Exploring a minibinder for a Mycolicibacterium epimerase/dehydratase

The target is an NAD-dependent epimerase/dehydratase family protein from Mycolicibacterium sp., possibly just one domain of it.

Target sequence: MGDKVIVTGGAGVIGQAICRRLVGSCYRPIAADLPDALRANDFSDGHMDVVAMDVADRESVQSAVGSVVADG

Starting binder sequence: SAEEEAVRAAARGAVIVAFDGTLEPPESIKDPEILRMLRVQAGIHELIHRGQVPRVRRVLSEVGARLERGEISLEEALREIRRRLNIPD

Predicted complex (target, then binder):
């Protein structure tokens, strides 16, 4: 299983492209974005994991990193 | 503590976001193209913390639309983002 890479803004067009590029290099991207953005983009294709994160909020970043670490 | 969890995330290859807005990729990532891509994300994060959200959002929206239409590649998109936001390579 490849190394995890948290991609901030991962629900956006640029972020999704970054995630696809990471999968192509055998990394495991975790798409991090605001809850509304994650819901609007329906990440159900099975290639990417998601985590709710607001990069402007230090506690949100800490919580998201902790969740990713705990998930293995 | 949050710092301990960040160290553990680095040990597992997760990208770490520091409180000062710095993103640092895991040490296991050696591919220069991937590292350049992740540095663009770090630069965006720094600009957001400096309060430049409208500027970042506008650039990402405009460049993203071109990428989505197939007018440019991801590499070209990242290069344009770096240029417009003054993010060093």
């Amino acid at each position: 299983m490849g190394d995890k890479v948290i991609v901030t803004g991962g629900a956006g067009v640029i972020g999704q492209a970054i995630c696809r590029r990471l999968v192509g290099s055998c990394y495991r991207p975790i798409a991090a974005d605001l809850p509304d953005a994650l819901r609007a983009n329906d990440f159900s294709d099975g290639h990417m994991d998601v985590v709710a994160m607001d990069v402007a909020d230090r506690e949100s970043v800490q919580s998201a990193v902790g969740s990713v670490v705990a998930d293995g | 503590s949050a710092e301990e969890e960040a160290v553990r995330a680095a040990a597992r290859g997760a990208v770490i976001v520091a409180f000062d807005g710095t993103l640092e990729p895991p040490e296991s990532i050696k591919d220069p193209e991937i590292l350049r891509m992740l540095r663009v994300q770090a630069g965006i994060h720094e600009l957001i913390h400096r309060g430049q959200v409208p500027r970042v959002r506008r650039v990402l929206s405009e460049v993203g639309a071109r990428l989505e239409r197939g007018e440019i590649s991801l590499e070209e998109a990242l290069r344009e983002i770096r240029r417009r936001l003054n993010i060093p390579d």

All structures here are computer models, and the effects on binding are predicted from them rather than measured.

What happens when the binder's serine 28 goes to asparagine, glutamate 33 to tyrosine and leucine 78 to glutamate? Ser28 hydrogen-bonds to target Asp3, Glu33 forms a salt bridge with target Arg21, and Leu78 grazes target Ile18. The calculation disfavors this variant, leaving the start as the running best. Tyr33 rests against Arg21 without pairing with its charge, and the other new residues make no lasting contact. Those losses may be the cost.

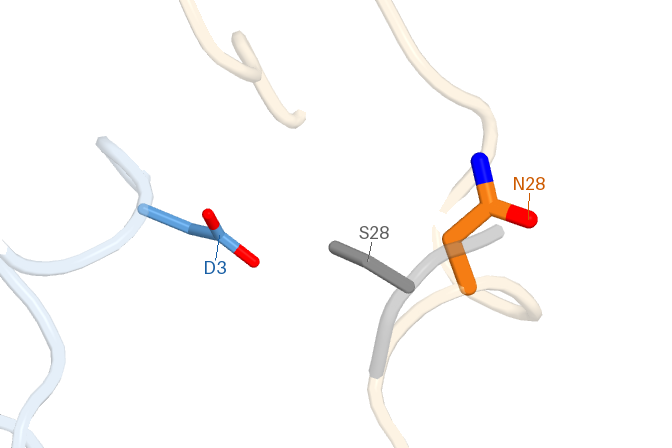
Binder serine 28 to asparagine beside target Asp3, with the old side chain gray, the new one orange and target residues blue. The close-ups each come from a single predicted structure, whose polar contacts are dashed; only those that persist from model to model count as bonds in the text.

What about arginine 12 to phenylalanine, serine 28 to aspartate and glycine 64 to valine? Arg12 has no steady partner, Ser28 bonds to target Asp3, and Gly64 brushes target Val13 and Ile14. This variant is strongly disfavored, and no reliable complex emerges. Asp28 might repel Asp3, but that is a guess.

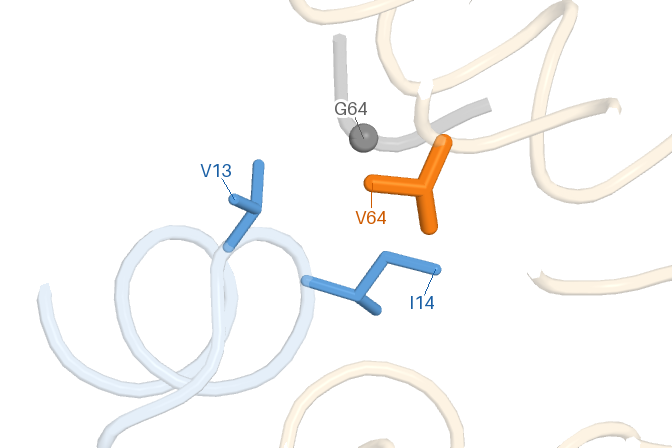
Glycine 64 to valine, with target Val13 and Ile14.

How does the binder fare with alanine 14 to glutamate, aspartate 31 to tryptophan and methionine 37 to isoleucine? Ala14 makes a backbone hydrogen bond with target Lys4, Asp31 skims target Arg21, and Met37 lies against target Ile18, Arg21 and Leu22. The calculation strongly disfavors the set. Its placement is too uncertain for contacts to explain why.

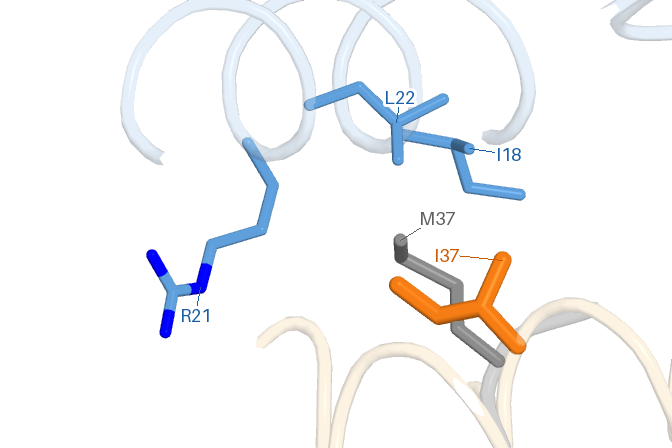
Methionine 37 to isoleucine, with target Ile18, Arg21 and Leu22.

What if methionine 37 to isoleucine comes with serine 28 to arginine and leucine 78 to methionine? Met37 covers target Ile18, Arg21 and Leu22, Ser28 bonds to target Asp3, and Leu78 just reaches Ile18. This combination is favored and becomes the running best. Ile37 keeps only Ile18, Met78 now packs there too, and Arg28 grazes target Asp3 and Tyr27. Binder Leu60 also gains target Ile14. Closer nonpolar packing may explain the gain, and Ile37 alone is unlikely to have caused the previous setback.

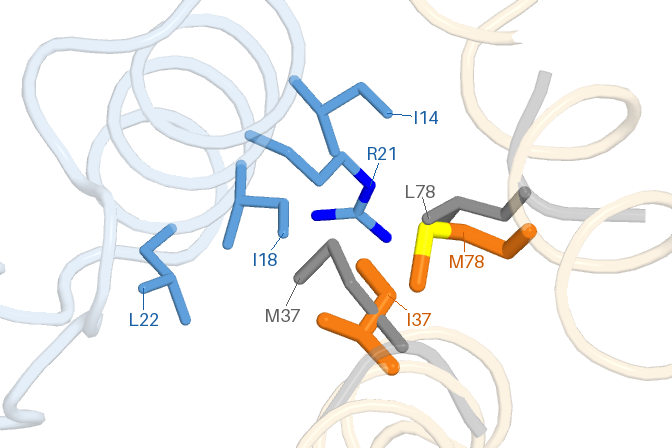
Methionine 37 to isoleucine and leucine 78 to methionine, with target Ile14, Ile18, Arg21 and Leu22.

Where do isoleucine 16 to tyrosine, phenylalanine 19 to aspartate and glycine 64 to valine lead? Ile16, on the binder's first strand, brushes target Lys4 and Ile6, Phe19 leans on target Asp3, and Gly64 skims target Val13 and Ile14. The calculation favors the variant, and all three mutations are carried forward.

The binder shifts position. Tyr16 hydrogen-bonds to Asp3 and packs against it and target Val5 and Tyr27, while Val64 meets Val13. Asp19 makes a backbone hydrogen bond to Asp3, despite their like charges. The binder's first helix gains target Val61 and Val65. These additions seem to outweigh the loss of binder Glu33's salt bridge and some hydrogen bonds to target Thr8.

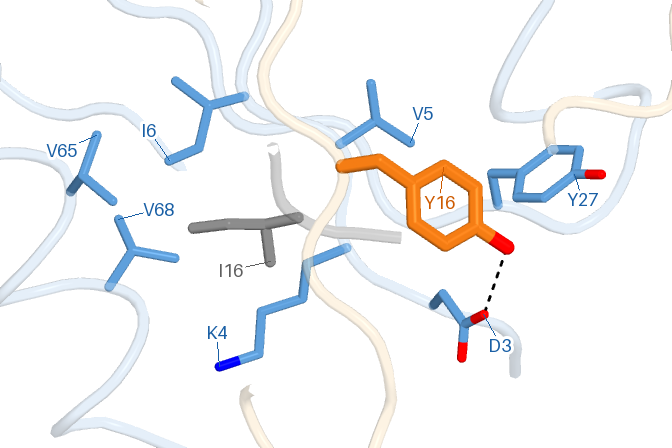
Isoleucine 16 to tyrosine, with target Asp3, Lys4, Val5, Ile6, Tyr27, Val65 and Val68.

What comes of glutamate 3 to leucine, alanine 6 to valine and glutamate 33 to leucine? The old residues rest on target Gln62, Val65 and Arg21, respectively. The calculation has no real preference, so the running best stays. Each replacement keeps the same partner, and gains elsewhere come with losses. Extra nonpolar character appears to add little here.

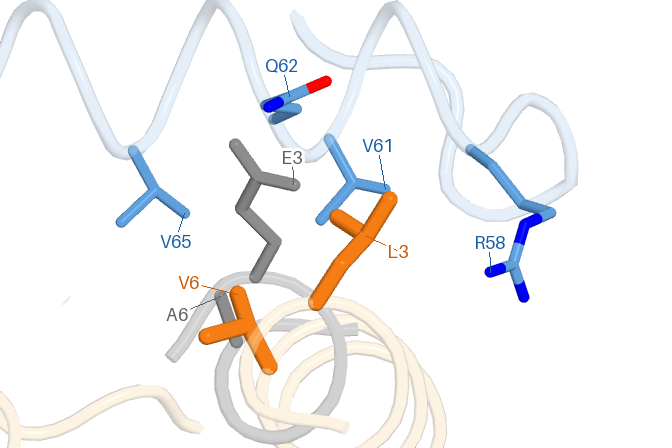
Alanine 6 to valine and glutamate 3 to leucine, with target Arg58, Val61, Gln62 and Val65.

How about alanine 14 to lysine, aspartate 19 to glutamate and isoleucine 44 to threonine? Ala14 lightly touches target Val5, Ile6 and Thr8, Asp19 has its backbone bond to target Asp3, and Ile44 grazes target Ile14. The variant is heavily disfavored. The binder moves, none of the new residues holds a contact, and the first helix loses target Arg58 and Gln62. A long, charged lysine may fit poorly beside the target's largely nonpolar strand.

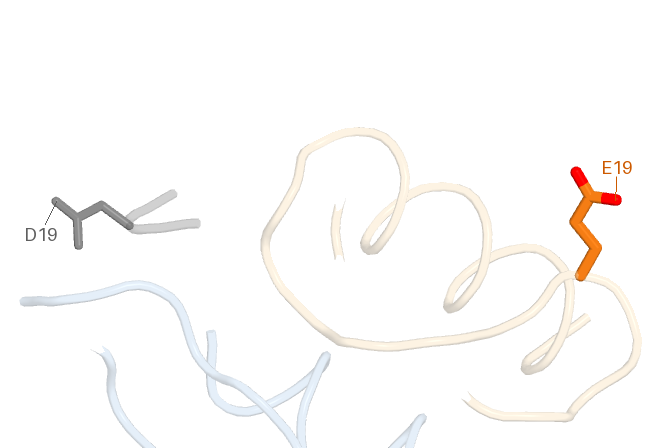
Aspartate 19 to glutamate, with the old binder laid onto the new pose and no target residue near enough to draw.

What follows from glutamate 33 to aspartate, isoleucine 37 to methionine and leucine 38 to glutamate? All lie on the binder's second helix, Glu33 against target Arg21 and the others against target Ile18. Favored by the calculation, this variant becomes the running best. Asp33 forms a salt bridge with Arg21, and the restored Met37 spans target Ala17 and Ile18, while Glu38 only brushes Ile18. Binder Arg12 and Ile29 gain backbone hydrogen bonds to target Thr8 and Tyr27, though Asp19 loses its own. Charge pairing and methionine's flexible reach may both contribute.

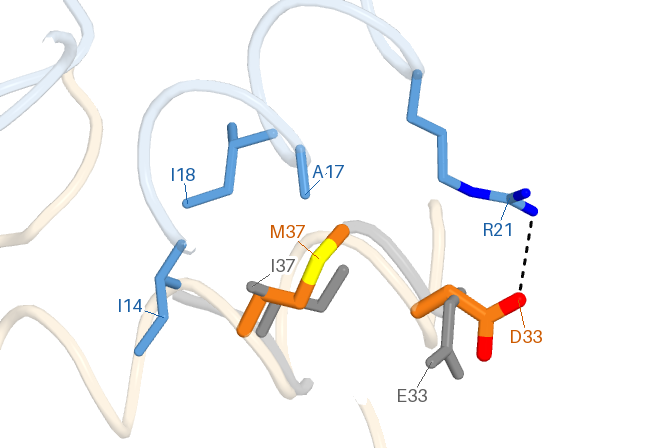
Isoleucine 37 to methionine and glutamate 33 to aspartate, with target Ile14, Ala17, Ile18 and Arg21.

What do glutamate 3 to leucine, alanine 14 to glutamine and leucine 23 to tyrosine do? Glu3 now pairs with target Arg58 and rests on target Gln62, Ala14 skims the target strand from Val5 to Thr8, and Leu23 lies on target Val65. The calculation disfavors them by a wide margin. Leu3 loses the salt bridge, Gln14 makes only glancing contacts, and Tyr23 meets target Val69 instead. The backbone bonds of binder Arg12 and Ile29 disappear. Leu3 was tolerated earlier, so suspicion leans toward the larger residues at 14 and 23.

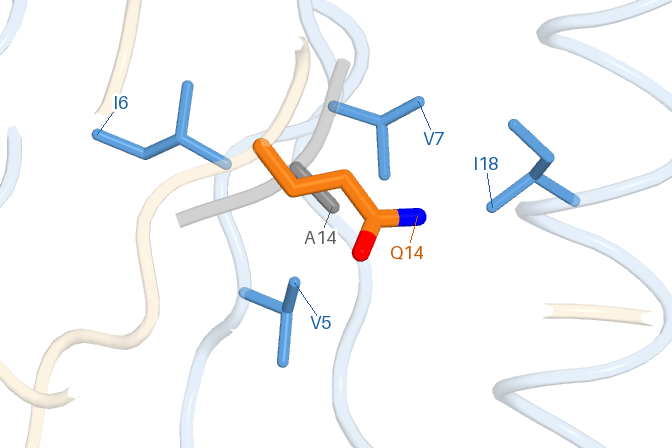
Alanine 14 to glutamine, with target Val5, Ile6, Val7 and Ile18.

What is the effect of glutamate 4 to asparagine, glycine 13 to phenylalanine and leucine 67 to tyrosine? Glu4 grazes target Arg58, Gly13 bonds backbone to backbone with target Thr8, and Leu67 packs against target Val13. This variant is strongly disfavored. Asn4 has no steady partner and Tyr67 keeps Val13. Phe13 still bonds to Thr8, but the pairing between backbones is gone, and the first helix loses target Val61, Gln62 and Val65. A bulky ring may distort this close-fitting loop.

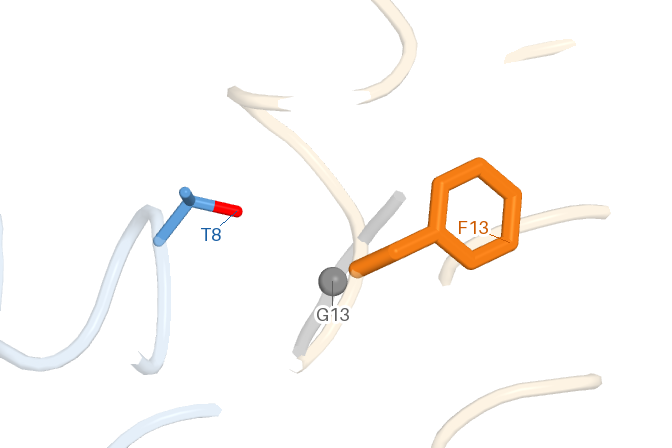
Glycine 13 to phenylalanine, with target Thr8.

And glutamate 3 to isoleucine, isoleucine 34 to arginine and leucine 74 to alanine? Glu3 contacts target Arg58 and Gln62, Ile34 lies on target Arg21 and Leu22, and Leu74 brushes target Ile14 and Ala17. The calculation strongly disfavors the variant and finds no dependable placement. Arg34 would bring a positive charge near Arg21, a plausible but unproven cause.

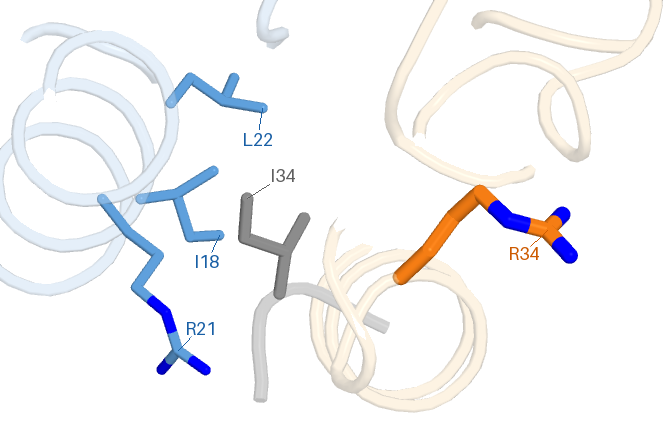
Isoleucine 34 to arginine, with target Ile18, Arg21 and Leu22.

How do alanine 2 to glutamine, isoleucine 29 to valine and aspartate 33 to tryptophan compare? Ala2 has no steady contact. Ile29 packs among target Val5, Leu22 and Tyr27, with a backbone bond to the last, and Asp33 pairs with target Arg21. The set is heavily disfavored. Gln2 finds no partner, Val29 only rests on Tyr27, and Trp33 covers target Ala17 and Arg21 without a salt bridge. The shorter valine may underfill its nonpolar patch, and tryptophan may crowd its neighbors, since binder Asp31 and Met37 also lose contacts.

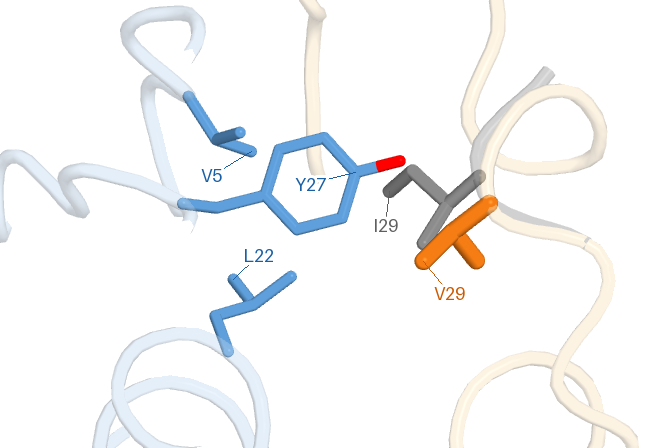
Isoleucine 29 to valine, with target Val5, Leu22 and Tyr27.

What changes with glycine 13 to alanine, tyrosine 16 to isoleucine and aspartate 33 to glutamate? Gly13 bonds to target Thr8, Tyr16 bonds to target Asp3 and leans on target Tyr27, and Asp33 pairs with target Arg21. The variant is neither favored nor disfavored, and the running best stands. Ala13 preserves the backbone pairing, suggesting that a small side chain fits. Ile16 only packs on Asp3, and Glu33 touches Arg21 without a salt bridge, so neither lost polar interaction seems essential.

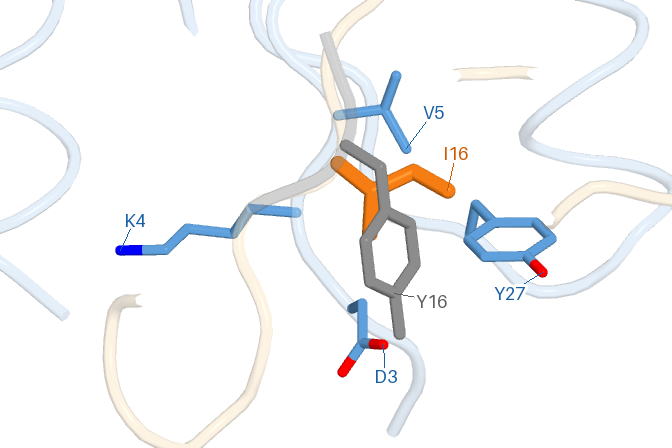
Tyrosine 16 to isoleucine, with target Asp3, Lys4, Val5 and Tyr27.

What results from valine 15 to isoleucine, tyrosine 16 to phenylalanine and isoleucine 34 to valine? Val15 pairs its backbone with target Ile6, Tyr16 contacts target Asp3 and Tyr27, and Ile34 rests on target Arg21 and Leu22. Conservative as they are, the mutations are strongly disfavored together. Each residue keeps its partners, though Phe16 loses the hydrogen bond to Asp3, and the backbone bonds of binder Arg12 and Ile29 vanish. The contacts do not readily explain so large a drop, since Ile16 also lacked the bond to Asp3.

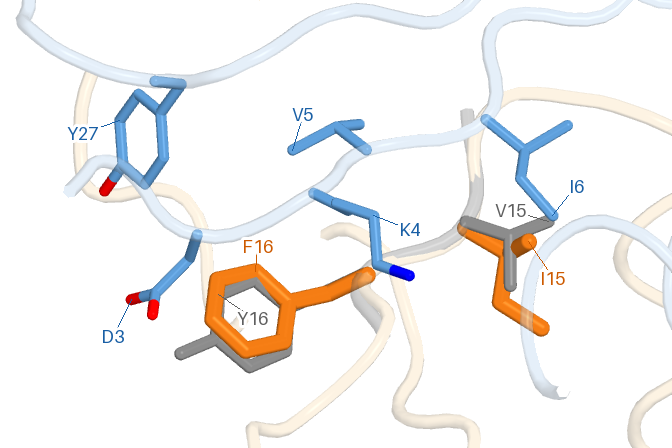
Tyrosine 16 to phenylalanine and valine 15 to isoleucine, with target Asp3, Lys4, Val5, Ile6 and Tyr27.

What if valine 15 to isoleucine joins arginine 12 to alanine and isoleucine 34 to methionine? Val15 and Arg12 make backbone bonds to target Ile6 and Thr8, and Ile34 covers target Arg21 and Leu22. The calculation rates this about level with the running best, which stays. Ala12 keeps its bond, as a backbone interaction needs no long side chain. Ile15 adds packing on Ile6, and Met34 turns to target Ile18. Ile15 alone therefore seems an unlikely cause of the preceding drop.

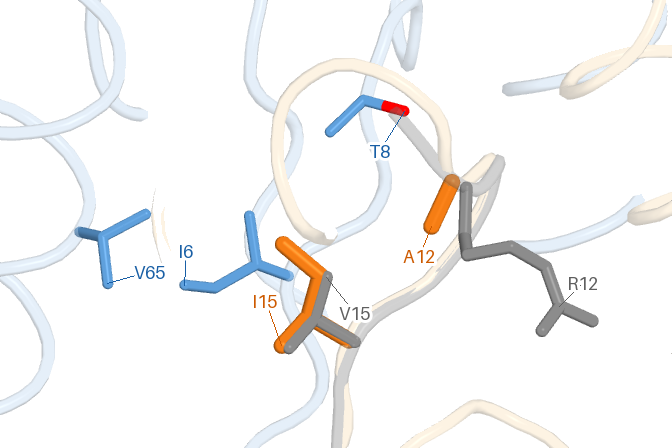
Valine 15 to isoleucine and arginine 12 to alanine, with target Ile6, Thr8 and Val65.

How does the design respond to alanine 2 to threonine, glycine 21 to tyrosine and leucine 74 to isoleucine? Ala2 has no steady partner, Gly21 skims target Val69, and Leu74 grazes target Ile14 and Ala17. The variant is strongly disfavored, with no trustworthy complex. Such light contacts explain little, though Gly21 or Leu74 may support the binder's own fold.

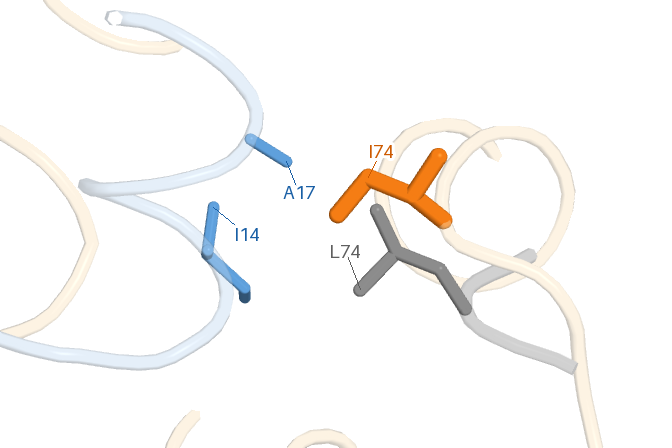
Leucine 74 to isoleucine, with target Ile14 and Ala17.

The best design overall carries Tyr16, Asp19, Arg28, Asp33, Glu38, Val64 and Met78, with Met37 restored. The calculation strongly favors it over the start and models its interface with confidence.

Final binder sequence: SAEEEAVRAAARGAVYVADDGTLEPPERIKDPDILRMERVQAGIHELIHRGQVPRVRRVLSEVVARLERGEISLEEAMREIRRRLNIPD

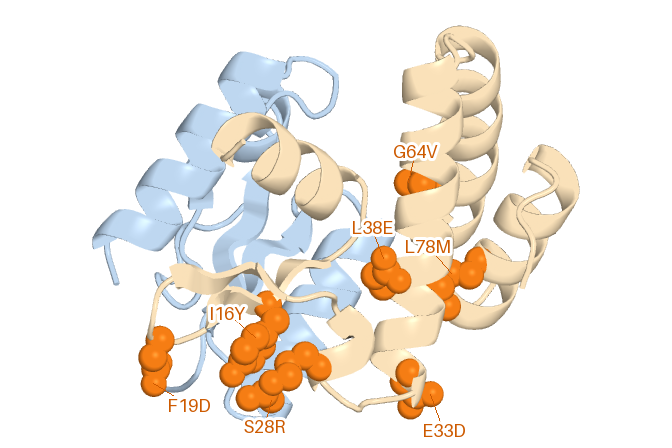
The final complex, with the target pale blue, the binder pale orange and side chains that differ from the start as orange spheres.

The predictions favor a binder whose Gly13, Val15 and Val17 pair backbones with target Thr8, Ile6 and Lys4, with small residues at binder positions 13 and 14. They also favor nonpolar cover for the target's helices: binder Ile29 and Ile34 at Leu22, Met37 at Ala17 and Ile18, Val40 and Met78 at Ile14, Val64 and Leu67 at Val13, and Ala6, Ala10 and Leu23 at Val61 and Val65. Binder Gln41 and His49 hydrogen-bond to the target's backbone. Binder Asp31 and Asp33 suit target Arg21, binder Glu3 suits target Arg58, and binder Tyr16 suits target Asp3, although positions 3, 16 and 33 each tolerate some substitution.

The predictions argue against bulk at binder positions 13 and 14, shortening Ile29, a positive charge at 34, and replacing Gly21 or Leu74. Because mutations always came in groups, these warnings remain inferences.